Scientist: The target is the Ubiquitin 3 binding protein But2 C-terminal domain-containing protein from Ajellomycetaceae: MHFLQATAFLLAALSLQSVSAIPARNPDRTPAECPNTRSSCKPGESGVLRVPEMRTISHGKLSPKIGHNIILGKVGERNYDQQMTFHLPQGAKKCSIMWDQGEKREFIVKSSGLVKIFPTEAGAGSIGTADFTNWPQVEGDHSHLVTTVDCEEKMSFNLSLVNDGSVKMRQDATNGWYIEYSY

The starting design is a 90-residue minibinder: MEELKEPVSIVLFDPETRRSVSFEASVEEVLARLASAKFLIARIRLGGFMIEVFRDGRLSARSPSGERIEARANPELIRELLAEARRRER

The predicted pose of the binder on its target:
């Protein structure tokens, strides 16, 4: 009835499909220039968007201030959540939500770094998890696939710690959240 | 009859690609994946409870209160640890 073995193979294959060079990823973080009719945006091409906009959620309210760092906390029933926002190029179809840790660990996790990712729609269930808790025996830079969703030109996700703890991470070209997208 | 629907989260870290994959599954699906998949570390989460299984067969488990178990991995131990984690969530 269920094909668990096939599921494992498909997941492994999907994790390998999104490697590409990033044209023109300058410090200004310009989106890929991929108009709907240009040959540079061929089916099967992909790109990467890093350093999403981060806004703190406190008492159910989004802060008007846009930051760039991951800052999540939970103490009992008090949560310090964030909303992250990516601006995708027009026409992107598949979006893999990822996070990276650069070779040199430059972030702080206390107790638990298990994060749930939610759509911003009220009452929506989690679409995946990211575990920032220390990864022993993994040397060098590494990345983590959270989930793959259909792209939209503007994508926002709410982020919340599952357990008491905190995560603080500076986001840059090698650390933090990013999206791998393909057409 | 009401059934527990709390998913078990699993992350498999692939040393060749230096990437992990995360998904939610039943306990038995997790055990099947651990028996068949290649990984450097598999990390299993239920609530605040964490079980790590290493390629060399070691298991390290940690509760939200910081209790720790180090052992050789086997399916029965993993089932018992996850059953205990479920009990503590209630």
């Amino acid at each position: 009835m269920h094909f668990l073995q096939a599921t494992a193979f498909l997941l492994a294959a999907l994790s390998l499909q999104s490697v590409s060079a990033i044209p023109a990823r300058n410090p200004d973080r310009t989106p890929a220039e991929c108009p709907n009719t240009r040959s540079s945006c061929k089916p099967g091409e992909s790109g990467v968007l890093r350093v999403p906009e981060m806004r703190t959620i406190s008492h159910g309210k989004l802060s008007p201030k846009i930051g760039h760092n991951i800052i999540l906390g939970k103490v009992g029933e008090r949560n310090y959540d964030q909303q992250m926002t990516f601006h995708l190029p027009q026409g992107a179809k598949k979006c893999s939500i990822m996070w990276d840790q650069g070779e040199k660990r430059e972030f702080i996790v206390k107790s638990s770094g298990l994060v749930k990712i939610f759509p911003t729609e009220a009452g929506a269930g989690s679409i995946g998890t990211a575990d920032f808790t220390n990864w022993p025996q993994v040397e060098g830079d590494h990345s983590h696939l959270v989930t793959t969703v259909d792209c939209e030109e503007k994508m926002s996700f709410n982020l919340s710690l599952v357990n008491d703890g905190s995560v603080k991470m500076r986001q840059d070209a090698t650390n933090g959240w990013y999206i791998e997208y393909s057409y | 009859m009401e059934e527990l629907k709390e998913p078990v989260s699993i992350v498999l870290f692939d040393p060749e690609t230096r990437r992990s994959v995360s998904f939610e599954a039943s306990v038995e699906e997790v055990l099947a994946r651990l028996a068949s998949a290649k990984f450097l570390i598999a990390r299993i989460r239920l609530g605040g409870f964490m079980i790590e299984v290493f390629r060399d067969g070691r298991l390290s488990a940690r509760s939200p209160s910081g209790e720790r178990i180090e052992a050789r991995a086997n399916p029965e131990l993993i089932r018992e640890l996850l059953a205990e984690a479920r009990r503590r969530e209630r």

How does it sit?

Colleague: Its second strand, around Arg18 to Ser22, pairs with the target's strand at Ser143 and Leu145. Neighboring binder strands cover the target's Thr129 to Val138, where binder Arg43 and Arg45 form salt bridges with Asp131. All structures and outcomes here are computed predictions, untested by experiment.

Scientist: Is the binder's Met50→Gln a gain, a loss or neutral?

Colleague: A predicted loss. Met50, on strand four, has no steady target contact, yet the more polar glutamine leaves the pose uncertain. The contacts don't explain why.

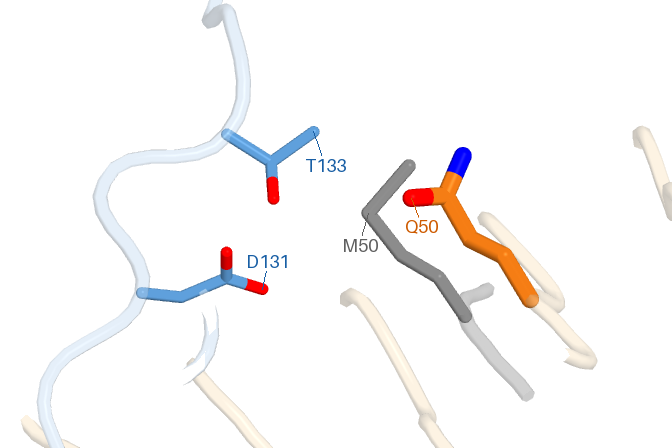
Met50→Gln near target Asp131 and Thr133, with the old side chain gray, the new one orange and target residues blue. Throughout, dashed lines are the polar contacts of just the one model drawn; a bond that most other predictions lack is treated as absent in the text.

Scientist: If we make Glu28→Arg/Arg33→Glu/Phe54→Arg, do we lose affinity?

Colleague: Yes, predicted affinity falls sharply, and no reliable pose emerges. The first two sit on the first helix without steady target contact, while Phe54, on strand four, rests against target Pro136 and Gln137. Trading that ring for a charge may hurt, but the substitutions aren't separated.

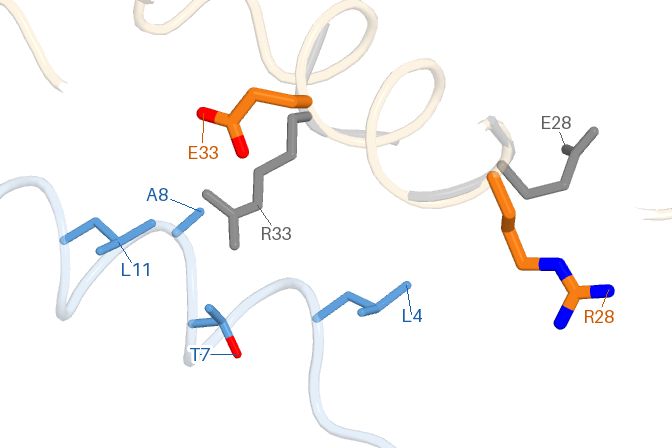
Glu28→Arg/Arg33→Glu overlaid on the parent pose, with target Leu4, Thr7, Ala8 and Leu11.

Scientist: Does Arg19→His/Arg43→Lys/Arg58→Tyr weaken or strengthen binding?

Colleague: It greatly weakens predicted binding, leaving the placement unclear. In the parent sequence, Arg19 forms a salt bridge with target Glu180, and Arg58 only grazes Gln137. Arg43, on strand three, hydrogen-bonds to the target backbone at Thr133 and Asn134. Lysine keeps the charge but has fewer hydrogen-bond donors, which is one possible cause.

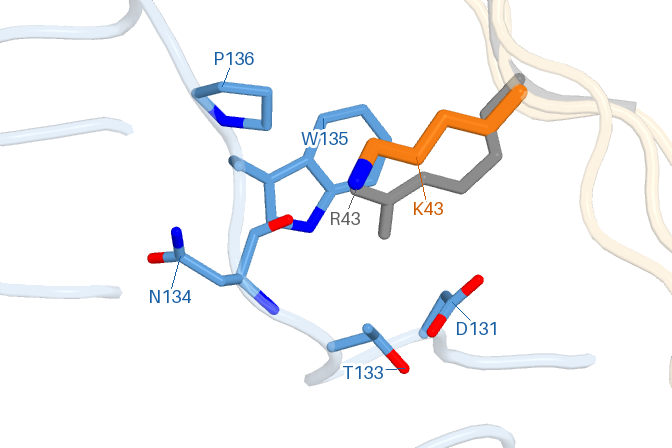
Arg43→Lys overlaid on the parent pose, with target Asp131 and Thr133 to Pro136.

Scientist: Does Arg43→Leu/Glu52→Gln/Phe54→Tyr impair binding?

Colleague: Yes, modelled binding is badly impaired, with no dependable pose. Leucine cannot supply Arg43's salt bridge or side-chain hydrogen bonds. The other substitutions are milder, but both alter residues lying against target Pro136, so they may contribute.

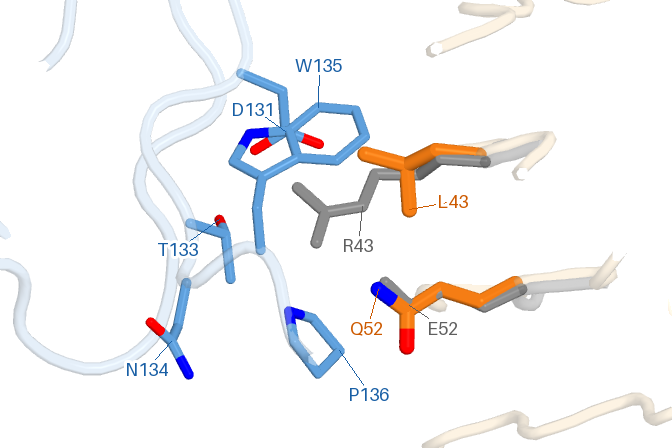
Arg43→Leu/Glu52→Gln overlaid on the parent pose, with target Asp131 and Thr133 to Pro136.

Scientist: How would you label Arg18→Glu?

Colleague: A large predicted loss, and the pose becomes uncertain. Arg18 hydrogen-bonds to the target backbone at Glu139 and Asp141. Glutamate's side chain cannot donate those bonds and would probably be repelled by this acidic loop.

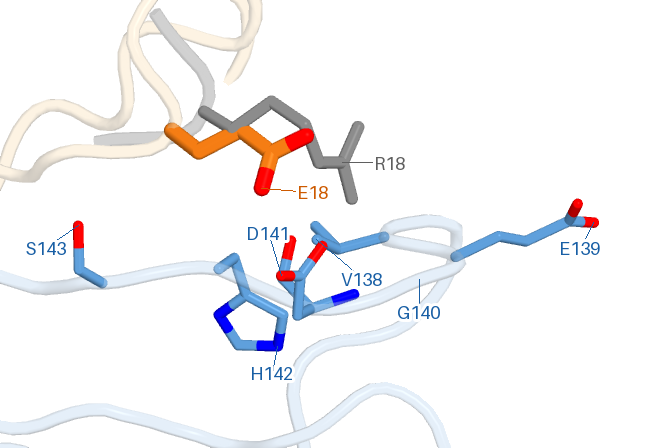
Arg18→Glu overlaid on the parent pose, with target Val138 to Ser143.

Scientist: Do we lose affinity with Arg19→Tyr/Glu52→Asp/Phe54→Asp?

Colleague: Yes, expected affinity drops steeply, with no convincing placement. Arg19 touches target Met98, hydrogen-bonds to Ser143 and pairs with Glu180, a charge pairing tyrosine cannot make. The short aspartates may also cover target Pro136 and Gln137 poorly. Any of these could matter.

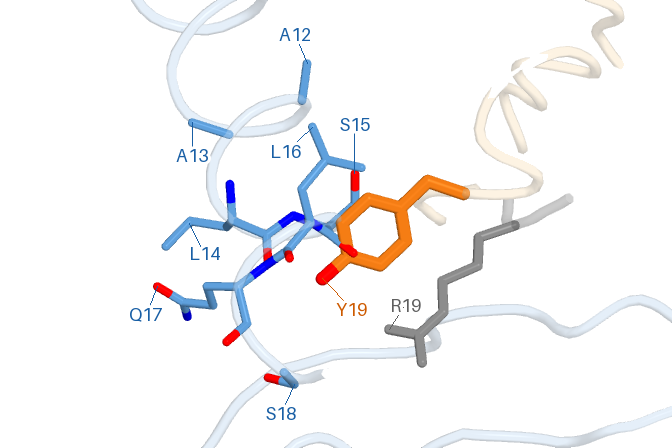
Arg19→Tyr overlaid on the parent pose, with target Ala12 to Ser18.

Scientist: Does Ser9→Trp weaken or strengthen binding?

Colleague: It strengthens predicted binding and joins the parent sequence. Ser9, on strand one, hydrogen-bonds to target Thr129, whereas tryptophan spreads across Leu114, Thr129, Ala130 and Asp131. The pose shifts: binder Ser22 loses its bond to Thr129, while binder Arg19 and Ser36 reach target Ala24 and Leu11, respectively. The broad ring's packing seems to outweigh the lost hydrogen bonds.

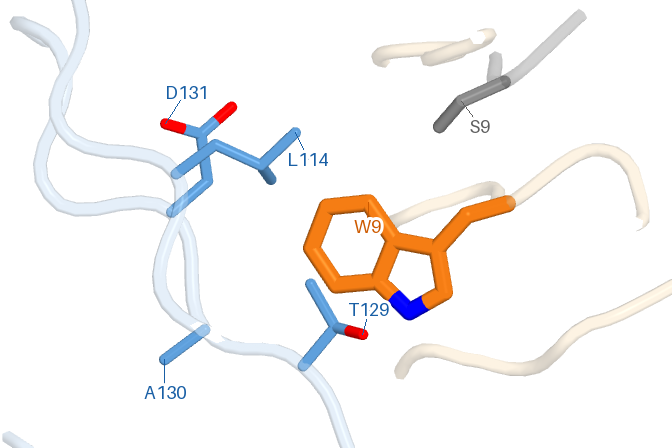
Ser9→Trp with target Leu114, Thr129, Ala130 and Asp131.

Scientist: Is binding impaired by Arg19→Tyr/Ile41→Val/Arg43→Tyr?

Colleague: Yes, severely in the prediction, and the pose is unresolved. Ile41, on strand three, lies against target Trp135 and Gln137, and valine only shortens it. The tyrosines remove the charges that pair with target Glu180 and Asp131, a likelier cause, though this step can't establish that.

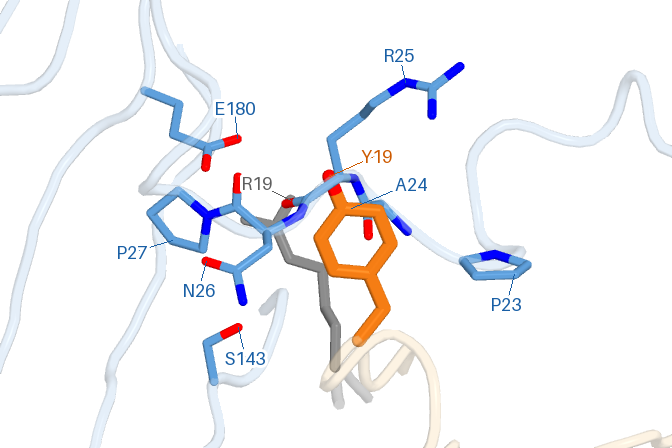
Arg19→Tyr overlaid on the parent pose, with target Pro23 to Pro27, Ser143 and Glu180.

Scientist: Gain, loss or neutral for Phe54→Met/Arg86→Leu/Glu89→Ala?

Colleague: A predicted gain, so all three carry forward. Methionine only brushes target Gln137, where phenylalanine packed, and positions 86 and 89, on the second helix, have no steady target contact before or after. The pose shifts, dropping the contacts with target Ala24 and Leu11. None of this explains the gain or singles out a substitution.

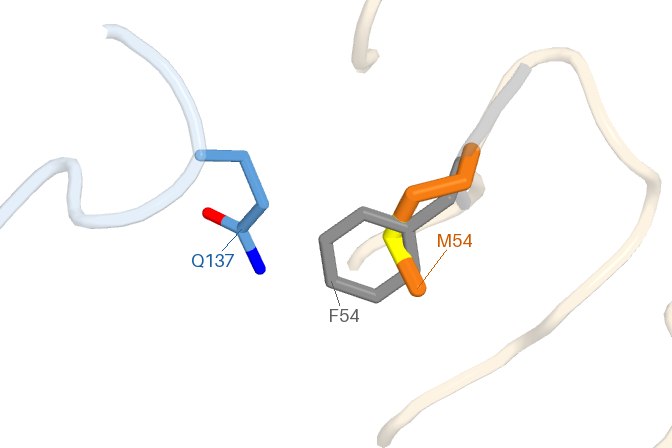
Phe54→Met with target Gln137.

Scientist: If we make Arg18→Asn, do we lose affinity?

Colleague: Yes, computed affinity falls heavily, with no trustworthy pose. In this parent sequence, Arg18 adds a salt bridge with target Asp141 to its bonds with the loop's backbone. Asparagine can donate hydrogen bonds, but it is neutral and probably too short.

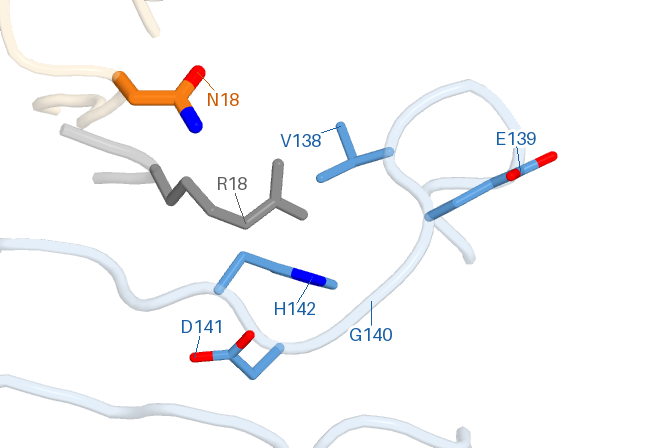
Arg18→Asn overlaid on the parent pose, with target Val138 to His142.

Scientist: Does Ile41→Val weaken or strengthen binding?

Colleague: It strengthens modelled binding and is kept. Valine still packs against target Trp135 and Gln137. As the pose shifts, binder Glu52 gains a hydrogen bond to Gln137 and Met54 settles against it, so the smaller side chain may allow a closer fit. This also suggests the tyrosines caused the earlier loss, although the parent sequence differed.

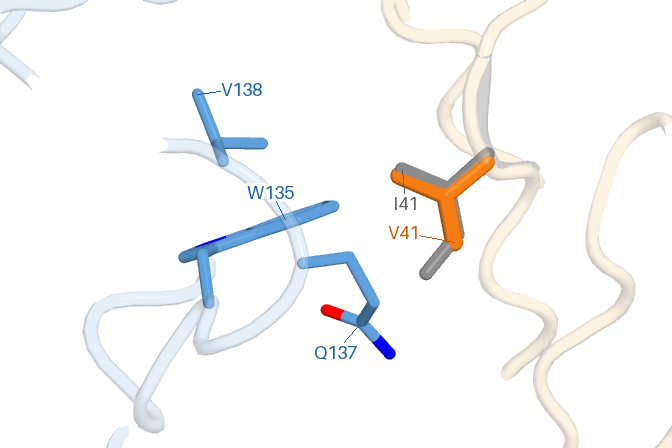
Ile41→Val with target Trp135, Gln137 and Val138.

Scientist: Does Trp9→Ser/Phe13→Tyr/Arg45→Asn impair binding?

Colleague: Yes, predicted binding suffers greatly. In the shifted pose, serine hardly reaches target Thr129 and gives up tryptophan's wider packing. Tyr13 keeps phenylalanine's contacts with target Val138 and His142. Asn45, on strand three, swaps the salt bridge with target Asp131 for a hydrogen bond and loses the bond to Thr133. Positions 9 and 45 both look costly, in unknown proportions.

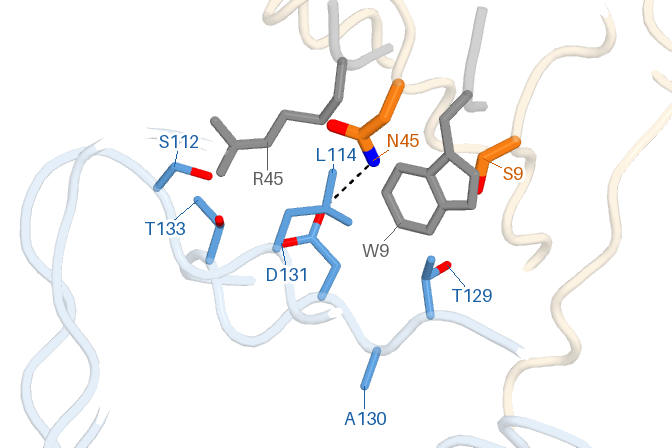
Trp9→Ser/Arg45→Asn with target Leu114, Thr129, Asp131 and Thr133.

Scientist: What label does Arg18→Met/Ser22→Glu/Glu52→Thr get?

Colleague: A large computed loss, with the placement in doubt. Methionine's side chain cannot reproduce Arg18's hydrogen bonds, and threonine may not reach target Gln137 as Glu52 does. Ser22 only skims target Thr129, Leu145 and Val146. This step can't apportion the loss.

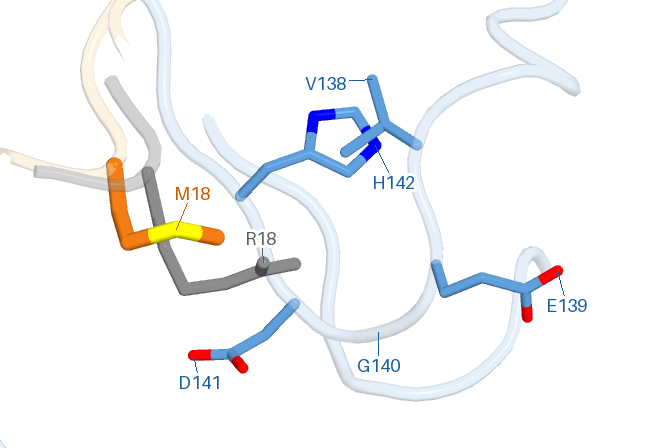
Arg18→Met overlaid on the parent pose, with target Val138 to His142.

Scientist: Do we lose affinity with Arg18→Met alone?

Colleague: Yes, predicted affinity again plunges and no reliable pose forms, so this substitution suffices. Methionine is long and flexible, but uncharged. Together with glutamate and asparagine, it suggests the target's Glu139 to Asp141 loop needs a long, positive hydrogen-bond donor.

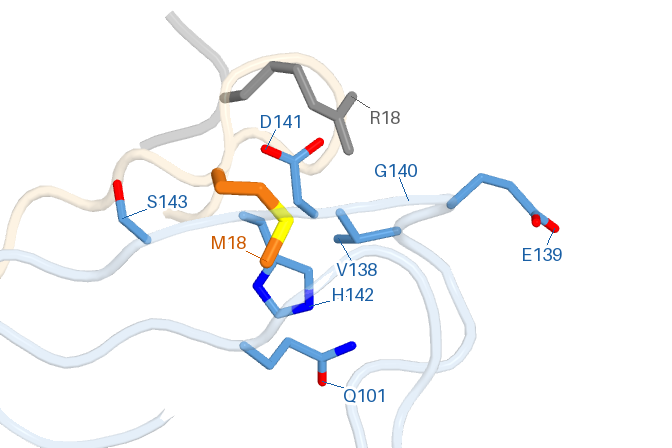
Arg18→Met overlaid on the parent pose, with target Gln101 and Val138 to Ser143.

Scientist: Does Phe13→His weaken or strengthen binding?

Colleague: It weakens expected binding drastically and leaves the pose uncertain. Phe13, on strand one, nestles against target Val138 and His142. Histidine's smaller, more polar ring probably fills that spot poorly.

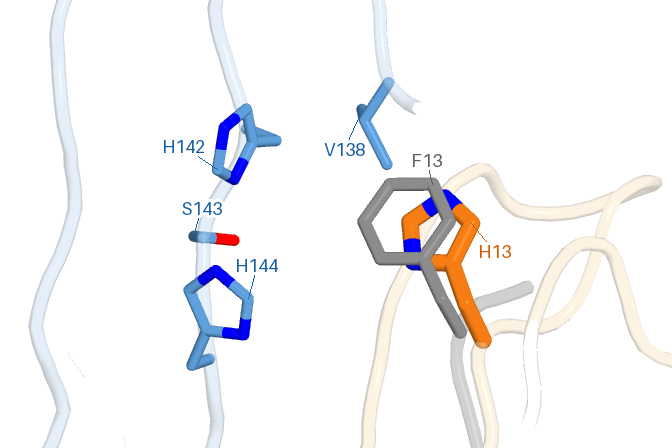
Phe13→His overlaid on the parent pose, with target Val138 and His142 to His144.

Scientist: Does Arg45→Glu impair binding?

Colleague: Yes, strongly in the prediction. Glutamate still touches target Leu114 and finds a salt bridge with Lys116, but the links to Asp131 and Thr133 go. The pose shifts, and binder Trp9 loses its packing on target Leu114 and Asp131. The new charge pair apparently cannot compensate.

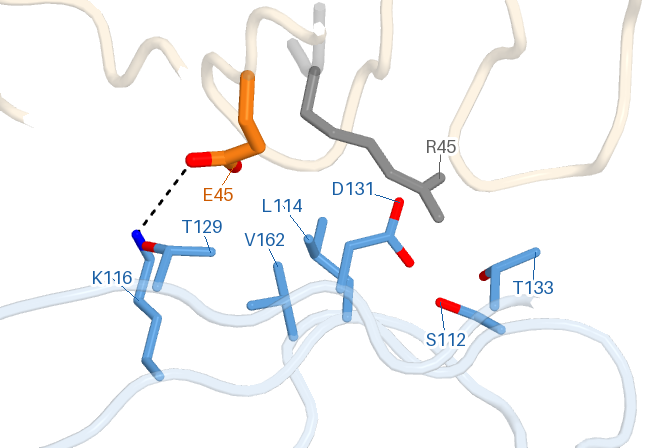
Arg45→Glu with target Leu114, Lys116, Asp131 and Thr133.

Scientist: And Met50→Glu: gain, loss or neutral?

Colleague: A large predicted loss. Met50 now rests on target Thr133, whereas glutamate puts a negative charge near Asp131. The pose shifts, and binder Arg43 stops packing against that aspartate. Repulsion is plausible, but neutral glutamine also fared worse, so methionine's nonpolar character may matter too.

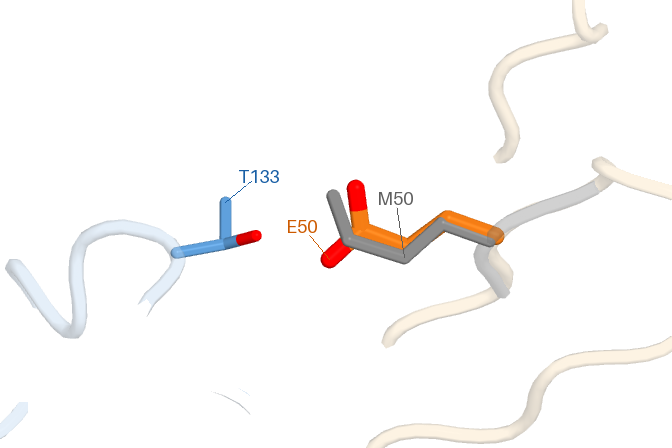
Met50→Glu with target Thr133, the previous binder overlaid on the new pose.

Scientist: Which design is best overall?

Colleague: The one carrying Ser9→Trp/Ile41→Val/Phe54→Met/Arg86→Leu/Glu89→Ala. It is predicted to bind far better than the start, with a confidently modelled interface.

Its sequence is: MEELKEPVWIVLFDPETRRSVSFEASVEEVLARLASAKFLVARIRLGGFMIEVMRDGRLSARSPSGERIEARANPELIRELLAEALRRAR

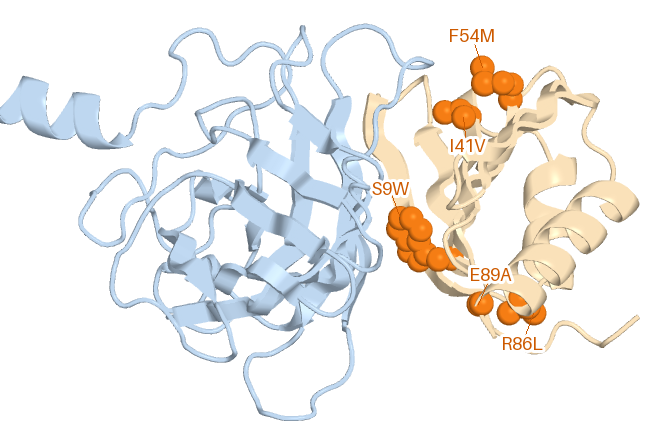
The final complex, with the target pale blue, the binder pale orange and side chains that differ from the start as orange spheres.

Scientist: What does this target want from a binder?

Colleague: The predictions favor a strand paired with target Ser143 and Leu145, supported by arginines facing acidic sites. Binder Arg18 holds the Glu139 to Asp141 loop, Arg19 meets Glu180, and Arg43 and Arg45 meet Asp131. The evidence is firmest for Arg18 and Arg45, since Arg19 and Arg43 change only in combinations.

They also favor nonpolar packing: tryptophan at binder position 9 over target Leu114 and Thr129, phenylalanine at 13 against Val138 and His142, a compact valine at 41 on Trp135, and methionine at 50 on Thr133. Binder Glu52 and Met54 contact target Gln137, though neither is tested alone. The predictions argue against acidic side chains at binder positions 18, 45 and 50, neutral replacements for Arg18, histidine at 13 and glutamine at 50.